Researcher: The target is a maleylpyruvate isomerase N-terminal domain-containing protein from Actinomycetes: MNHAPGPTLAVEQELVIRSIDRETQALLASVLGGFLEIDLQFAPVLDGFTGGHVITHLSREADRMADALLEATGLPVPPLDGERQWEVDPGGLRPAAVLIEDFVESSSRLKAAMAGVHDWSSLAHGVREVPARRLIQLVVHHADLQRSWESVSHEEAAVAVSRLSSVFAAEMSDLLFVVRPDQPLISSAREDGRTVLTGDARALLAWASGRLAQISSGSAADLPPRDRRVWF

The starting design is an 85-residue minibinder: MRRRQRFLRRLNRDRRFPSARARIYRLVKAINDPYLVALFEQLSWALWYGDFEEIERVVNEIIENFPEFADVLREYYEVIEEIRR

Here is the predicted structure of the unmutated complex.
């Protein structure tokens, strides 16, 4: 048998990586087209953190993920220098142009590192899940930046939801997510020893991240609360 | 770079800073004046470079032209001056 399920992982990773690229560009376009200095520097968008802090977090996470991939594939990790040295606290106060350059450069490093992986199945689970973790992180924090889920891509949210169980397996092994684009309210049912959560992908992702209150859906009362996770 | 990072870290960690930023944002949004927005952009760059003469100039210009900011910018500037020392 020369075509076992192994090609399914390679195809899944390629789809996630394409979604990362689209969401990275969408987030960049949002910042360039919709944010002034005052919006990035002074507006609280995440538990008192500003857009500058969120962008810095995404940049540092891209660098950390790229470094992990390089280590896992036996490639040298470059020394910590330049914008890679900026932690979230001080990094969030940088001017918009500096924030954007940092995000573009770090995102490009991560993209190159992912493209350099020839066999995802050979990597440890935590490293193998880097693309899925990045996509979830991008979609959720893009919504944080906009202080709204209304412009979140349905396609990218659906891809992110499809990876929640594998990324958060210890937390979500009893859950099954069913995406229904025409169902903005999340419904819950018990089936075959699992809790099945059905709804719009944006609503499901908002629930999973503890951000459902940011969506005007009315089904939150019927669902177990999720602990809010500030940083993804 | 290291001096700028230390200054900005201390500024961000001051317990008064998040409240002052939120109050500033609400006022700027309510006034909706491009000149005011440009002044806060100048302030952002002055903070980035650690140019305390420019910081003071811009703060005073904002207060002179938009007196609504006098109280909140006095608080904001006091935080900057305490950290500078």
């Amino acid at each position: 048998m020369n075509h076992a399920p192994g090609p399914t992982l390679a195809v899944e990773q390629e789809l996630v990586i394409r979604s990362i690229d689209r969401e990275t560009q969408a987030l960049l376009a949002s910042v360039l087209g919709g944010f002034l200095e005052i919006d990035l520097q002074f507006a609280p968008v995440l538990d008192g953190f500003t857009g500058g802090h969120v962008i810095t977090h995404l940049s540092r996470e891209a660098d950390r993920m790229a470094d992990a991939l390089l280590e896992a594939t036996g490639l040298p990790v470059p020394p910590l220098d330049g914008e890679r040295q900026w932690e979230v606290d001080p990094g969030g106060l940088r001017p918009a142009a500096v924030l954007i350059e940092d995000f573009v450069e770090s995102s490009s490093r991560l993209k190159a590192a992912m493209a350099g992986v020839h066999d995802w199945s050979s990597l440890a689970h935590g490293v193998r899940e880097v693309p899925a973790r990045r996509l979830i992180q991008l979609v959720v924090h893009h919504a944080d930046l906009q202080r709204s889920w209304e412009s979140v891509s349905h396609e990218e949210a659906a891809v992110a939801v499809s990876r929640l169980s594998s990324v958060f397996a210890a937390e979500m092994s009893d859950l099954l997510f069913v995406v229904r684009p025409d169902q903005p309210l999340i419904s819950s049912a018990r089936e075959d020893g699992r809790t099945v959560l059905t709804g719009d992908a944006r609503a499901l992702l908002a629930w999973a991240s503890g951000r459902l209150a940011q969506i005007s859906s009315g089904s939150a009362a019927d669902l177990p609360p999720r602990d809010r996770r500030v940083w993804f | 770079m290291r001096r700028r990072q230390r200054f900005l870290r201390r500024l961000n960690r001051d317990r008064r800073f998040p409240s002052a930023r939120a109050r500033i944002y609400r006022l700027v949004k309510a006034i909706n004046d491009p000149y005011l927005v440009a002044l806060f952009e100048q302030l952002s760059w002055a903070l980035w470079y650690g140019d305390f003469e420019e910081i003071e100039r811009v703060v005073n210009e904002i207060i002179e032209n938009f007196p609504e900011f006098a109280d909140v910018l006095r608080e904001y500037y006091e935080v900057i001056e305490e950290i500078r020392r």

Where do they meet?

Modeller: The binder's first helix lies against target Trp86, Pro90 and Leu93, beside the acidic Glu87 and Asp89. Its second and third helices cover target Ile38 and Phe42, and the third reaches Pro95 and Val98. All structures and outcomes here are computed, with each change judged from a predicted interface rather than a measurement. Every swap is in the binder, and each design is compared with the reference, the best so far.

Researcher: Gln5 rests on target Trp86 and Pro90, and Ile24 on target Phe42. What about Gln5 to Ser with Ile24 to Arg?

Modeller: That ranks far worse, and no reliable binding arrangement emerges. Serine may be too short, or arginine's charge may suit a hydrophobic contact poorly; this design cannot separate the two.

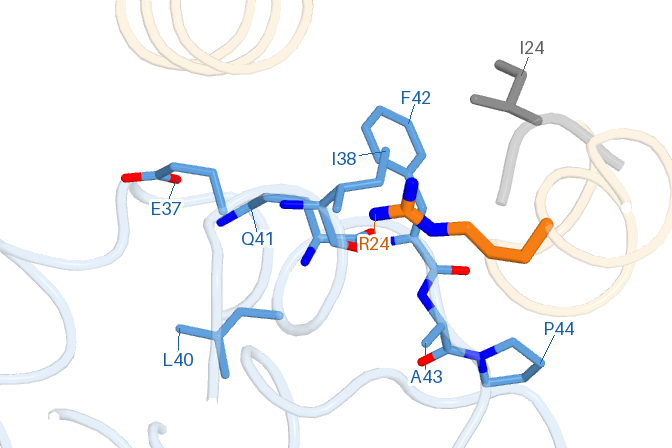
Ile24 to Arg, overlaid on the reference pose near target Ile38 and Phe42, with the old side chain gray, the new one orange and target residues blue. Each close-up shows one of several predicted models, with close polar atoms joined by dashes; the description keeps to bonds found in a majority of the models.

Researcher: Leu8 sits against target Trp86, Pro90 and Leu93, while Tyr76 grazes target Phe42. How do Leu8 to Ile and Tyr76 to Glu fare?

Modeller: The pair is expected to hurt. Both keep their partners, but binder Asn12 loses packing with target Asp89, and binder Trp48 with target Val98. A small shift in fit may be responsible.

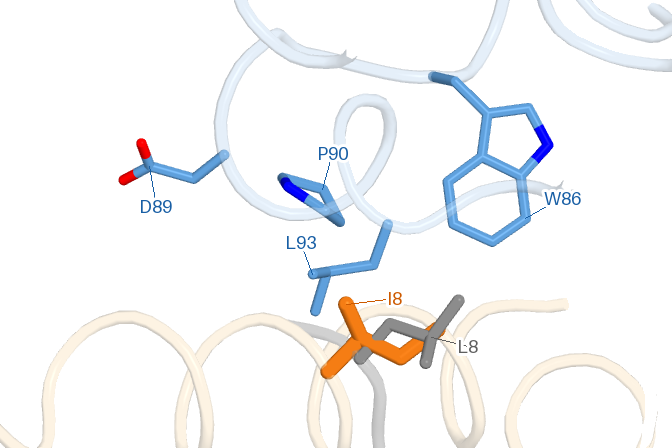
Leu8 to Ile beside target Trp86, Pro90 and Leu93.

Researcher: And Leu11 to Met, where the leucine touches target Leu93?

Modeller: The modelled interaction gets weaker. Methionine keeps that contact, but binder Phe17 loses its own with Leu93, and binder Asn12 loses a hydrogen bond to target Asp89. The longer, flexible chain may unsettle its neighbors.

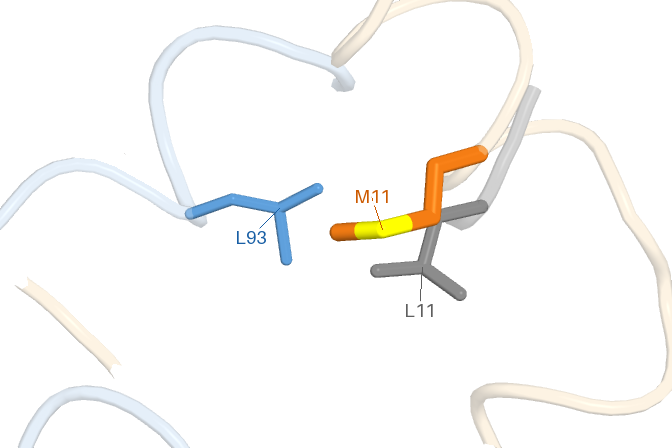
Leu11 to Met next to target Leu93.

Researcher: Consider Asn12 to Phe, Glu41 to Lys and Val59 to Ile. Asn12 hydrogen-bonds to target His53 and Asp89, Glu41 touches target Glu37, and Val59 has no lasting target contact.

Modeller: Together they are computed to be very unfavorable. Phe12 lies against target His53, Val88, Asp89, Pro90 and Leu93 but gives up the hydrogen bonds, a plausible cost. Lys41 still touches Glu37 and Ile59 stays clear of the target, though neither can be excluded as a cause.

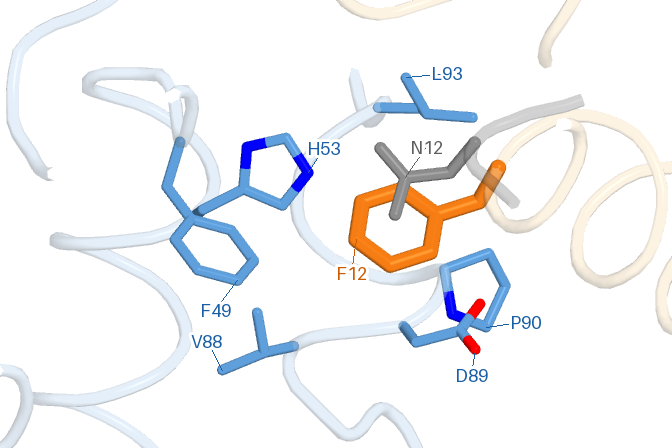
Asn12 to Phe among target His53, Asp89 and Leu93.

Researcher: What about Ile24 to Phe with Tyr25 to Lys? Ile24 meets target Phe42. Tyr25 covers target Ile38, Phe42 and Ala43 and hydrogen-bonds to target Asp39 and Arg147.

Modeller: This ranks much worse. Phe24 stays on Phe42, but Lys25 loses the hydrogen bonds and the contacts with Ile38 and Phe42. It also brings a positive charge close to Arg147, so repulsion may add to the loss.

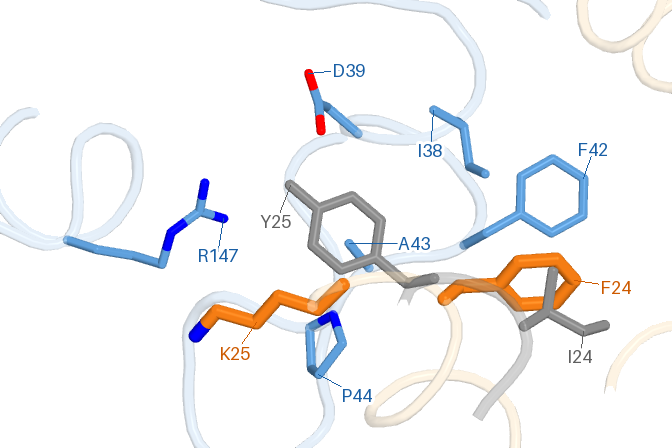
Tyr25 to Lys and Ile24 to Phe near target Asp39, Phe42 and Arg147.

Researcher: Suppose that tyrosine becomes acidic, Tyr25 to Asp, along with Trp45 to Leu. Trp45 rests on target Pro95 and Val98.

Modeller: The combination is expected to hurt. Asp25 forms a salt bridge with target Arg147 but sits near the like-charged target Asp39, and Leu45 keeps only Pro95. With both charges nearby, either sign at position 25 seems to meet repulsion, although lost aromatic packing could also explain the result.

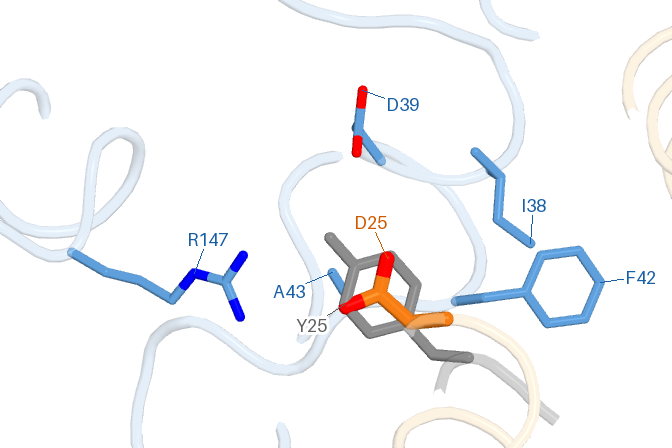
Tyr25 to Asp near target Asp39 and Arg147.

Researcher: Glu41 lies against target Glu37. What does Glu41 to Gln do alone?

Modeller: It ranks worse. Glutamine touches the same residue, and removing a negative charge beside an acid would seem harmless, so the contacts don't explain this.

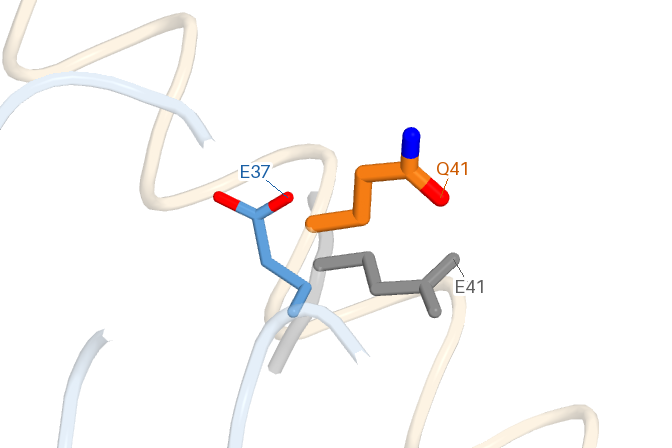
Glu41 to Gln beside target Glu37.

Researcher: Trp48 nestles among target Trp86, Arg94, Pro95 and Val98. What about Trp48 to Tyr?

Modeller: The modelled interaction gets stronger, and this becomes the reference. Tyrosine keeps those partners and adds a hydrogen bond to target Glu83, while binder Gln5 gains one to the backbone of target Glu87. The ring probably preserves the packing while its hydroxyl reaches the acid.

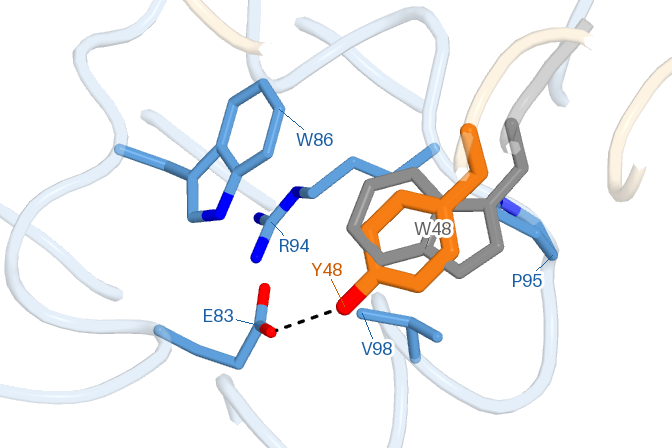
Trp48 to Tyr among target Glu83, Trp86, Arg94, Pro95 and Val98.

Researcher: Take Gln5 to Phe, Leu8 to Arg and Tyr25 to Ser. Gln5 now hydrogen-bonds to the target backbone at Gln85 and Glu87, Leu8 sits on the target's Trp86 patch, and Tyr25 bonds to target Asp39.

Modeller: They are computed to be strongly unfavorable. Phe5 lacks the backbone bonds, Arg8 loses target Pro90, and Ser25 loses target Ile38 and Asp39. Binder Arg9's salt bridge with Glu87 also goes. Any of these losses could matter.

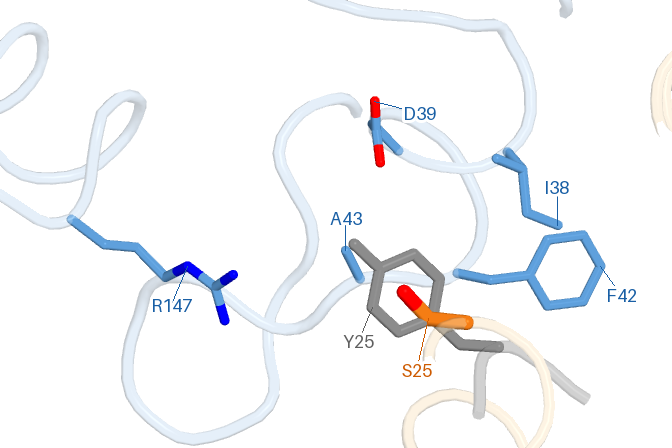
Tyr25 to Ser near target Ile38, Asp39 and Phe42.

Researcher: And Gln5 to Ser by itself, given glutamine's backbone bonds and its packing on target Trp86 and Pro90?

Modeller: That is expected to hurt a great deal. Serine only brushes Trp86, and binder Arg13 loses its salt bridge with target Asp89. Serine is probably too short to reach the backbone. This swap could account for the first design's result, though that doesn't clear Arg24.

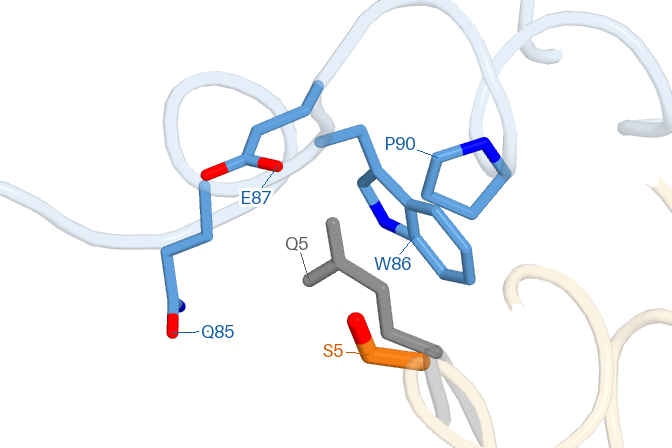
Gln5 to Ser beside target Gln85, Trp86, Glu87 and Pro90.

Researcher: Tyr48 bonds to target Glu83 and lies against target Trp86, Arg94, Pro95 and Val98. How does Tyr48 to Arg compare?

Modeller: The modelled interaction gets much weaker. Arginine makes a salt bridge with Glu83 but loses Trp86 and Arg94. A charge pair apparently cannot replace the ring's packing here.

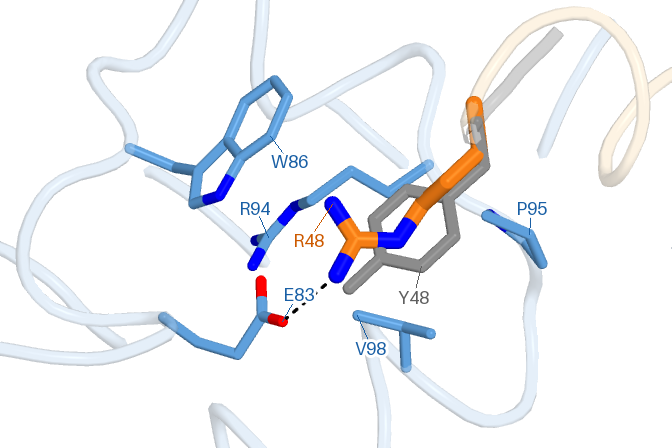
Tyr48 to Arg near target Glu83, Trp86 and Arg94.

Researcher: What about Tyr25 to His with Phe40 to Leu? Both old rings touch target Ile38 and Phe42, and the tyrosine bonds to target Asp39.

Modeller: This ranks better and becomes the reference, keeping Tyr48. His25 holds the Asp39 bond and touches target Phe42 and Ala43, while Leu40 retains the phenylalanine's partners. Binder Ala22 gains contact with target Pro44. Unlike lysine, aspartate or serine, histidine keeps both a ring and that bond, which may be why it fits, but neither swap can claim the gain alone.

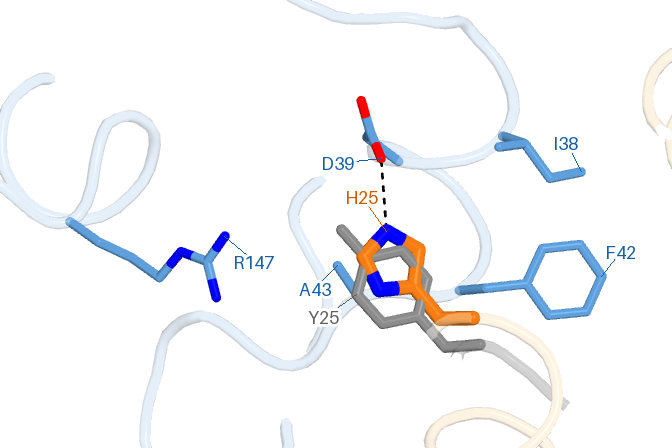
Tyr25 to His beside target Asp39, Phe42 and Ala43.

Researcher: Gln5 still bonds to the target backbone at Gln85 and Glu87. What does Gln5 to Glu do?

Modeller: It is computed to be highly unfavorable. Glutamate keeps the packing on target Trp86 and Pro90 but loses the backbone bonds. It is nearly the same shape, so the missing amide donor, and perhaps the negative charge near target Glu87, is the likely cause.

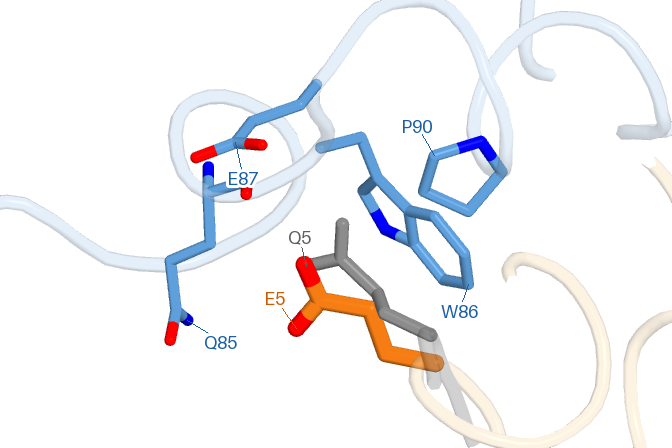
Gln5 to Glu near target Gln85, Trp86 and Glu87.

Researcher: Consider Leu8 to Gln, Arg9 to Gln and Ala22 to Leu. Leu8 touches target Trp86, Pro90 and Leu93, Arg9 pairs with target Glu87, and Ala22 meets target Pro44.

Modeller: The design ranks far worse. Gln8 and Leu22 keep their partners, but Gln9 has no salt bridge, and binder Gln5 loses its bond to the Glu87 backbone. The missing charge and a polar group on a hydrophobic patch may both contribute.

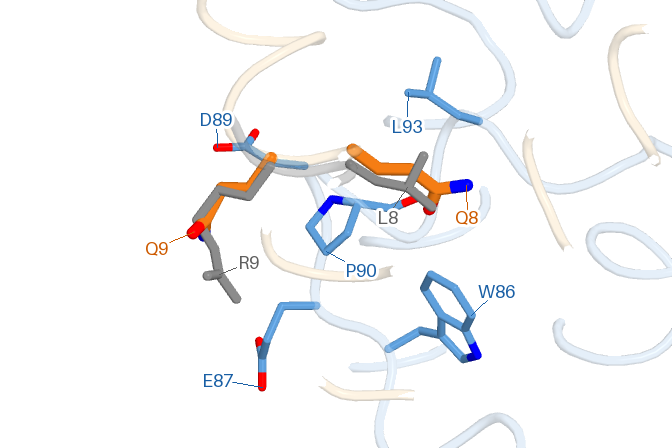
Leu8 to Gln and Arg9 to Gln near target Trp86, Glu87, Pro90 and Leu93.

Researcher: How about Ile24 to Asn, Leu40 to Phe and Tyr48 to Asn? The first two touch target Phe42, and Tyr48 spans target Glu83, Trp86 and Pro95.

Modeller: That is expected to hurt severely, and the binder's placement becomes uncertain. Earlier references carried Phe40, so the asparagines are likelier culprits, each putting a small polar group where a larger side chain packed.

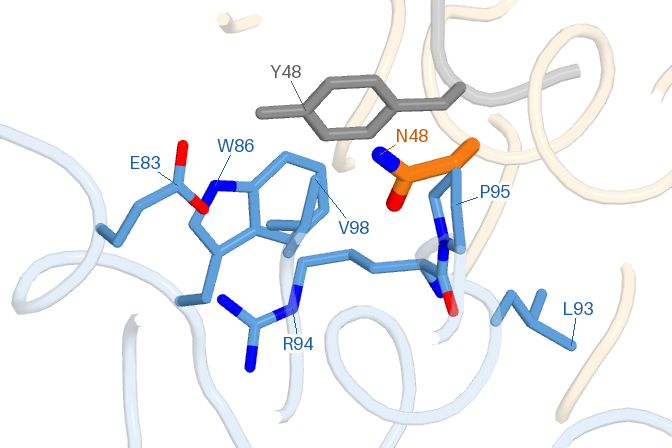
Tyr48 to Asn, overlaid on the reference pose near target Glu83, Trp86 and Pro95.

Researcher: Take Asn12 to His, Pro18 to Arg and Ser44 to Val. Asn12 bonds to target His53 and Asp89, Pro18 has no persistent target contact, and Ser44 now only skims target Gln41, Phe42 and Pro95.

Modeller: The modelled interaction gets stronger, so all three join the reference. His12 keeps a hydrogen bond to His53 and lies against target Phe49 and Asp89. Val44 settles against target Glu37, Gln41, Phe42 and Pro95. Arg18 just grazes target Gly48, whose backbone now bonds to binder Arg21. Fuller packing is a plausible reason, but no swap is isolated.

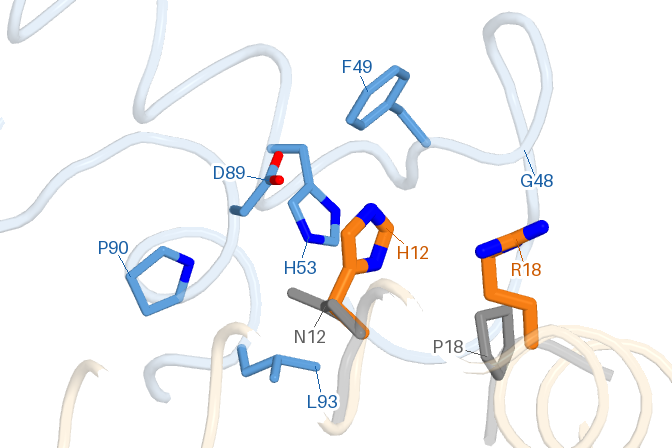
Asn12 to His and Pro18 to Arg near target Gly48, Phe49, His53 and Asp89.

Researcher: And Leu8 to Phe, His12 to Arg and Leu40 to Phe? Leu8 covers the target's Trp86 patch, His12 bonds to target His53, and Leu40 touches target Ile38 and Phe42.

Modeller: It ranks about the same, so the reference stands. Both phenylalanines keep the leucines' partners. Arg12 trades the His53 bond and target Phe49 contact for a salt bridge with target Asp89. The swaps may each be tolerated, or their effects may cancel.

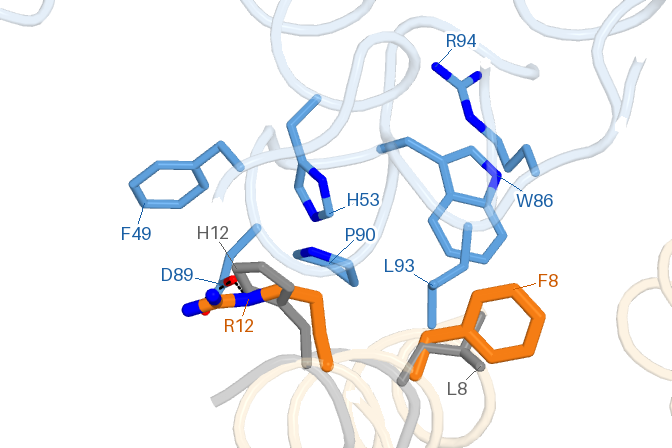
His12 to Arg and Leu8 to Phe near target His53, Trp86, Asp89 and Leu93.

Researcher: Which design comes out best overall?

Modeller: The one carrying His12, Arg18, His25, Leu40, Val44 and Tyr48. It ranks far better than the start, with a confidently predicted interface: MRRRQRFLRRLHRDRRFRSARARIHRLVKAINDPYLVALLEQLVWALYYGDFEEIERVVNEIIENFPEFADVLREYYEVIEEIRR

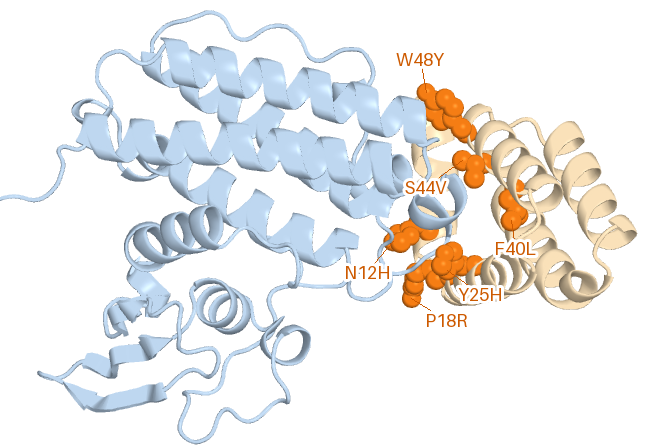
The final complex, with the target pale blue, the binder pale orange and side chains that differ from the start as orange spheres.

Researcher: So what does this target want from a binder?

Modeller: The predictions favor side chains that pack and hydrogen-bond at once. The clearest cases are binder Gln5, reaching the target backbone around Trp86, and binder Tyr48, lying against that tryptophan while bonding to target Glu83. Histidines at binder positions 12 and 25 do similar work at target His53 and Asp39, though their evidence comes from combined swaps.

They also favor hydrophobic residues at binder position 8, over target Trp86, Pro90 and Leu93, and at positions 24, 40 and 44, around target Phe42. The best design keeps Trp45 on target Pro95 and Val98, and Arg9 and Arg13 paired with target Glu87 and Asp89.

The predictions argue against shortening or charging Gln5, giving up the ring at position 48 for a salt bridge, and, less certainly, charging position 25 or making the hydrophobic contacts polar. Even mild swaps of Leu11 and Glu41 rank worse, so those residues are best retained.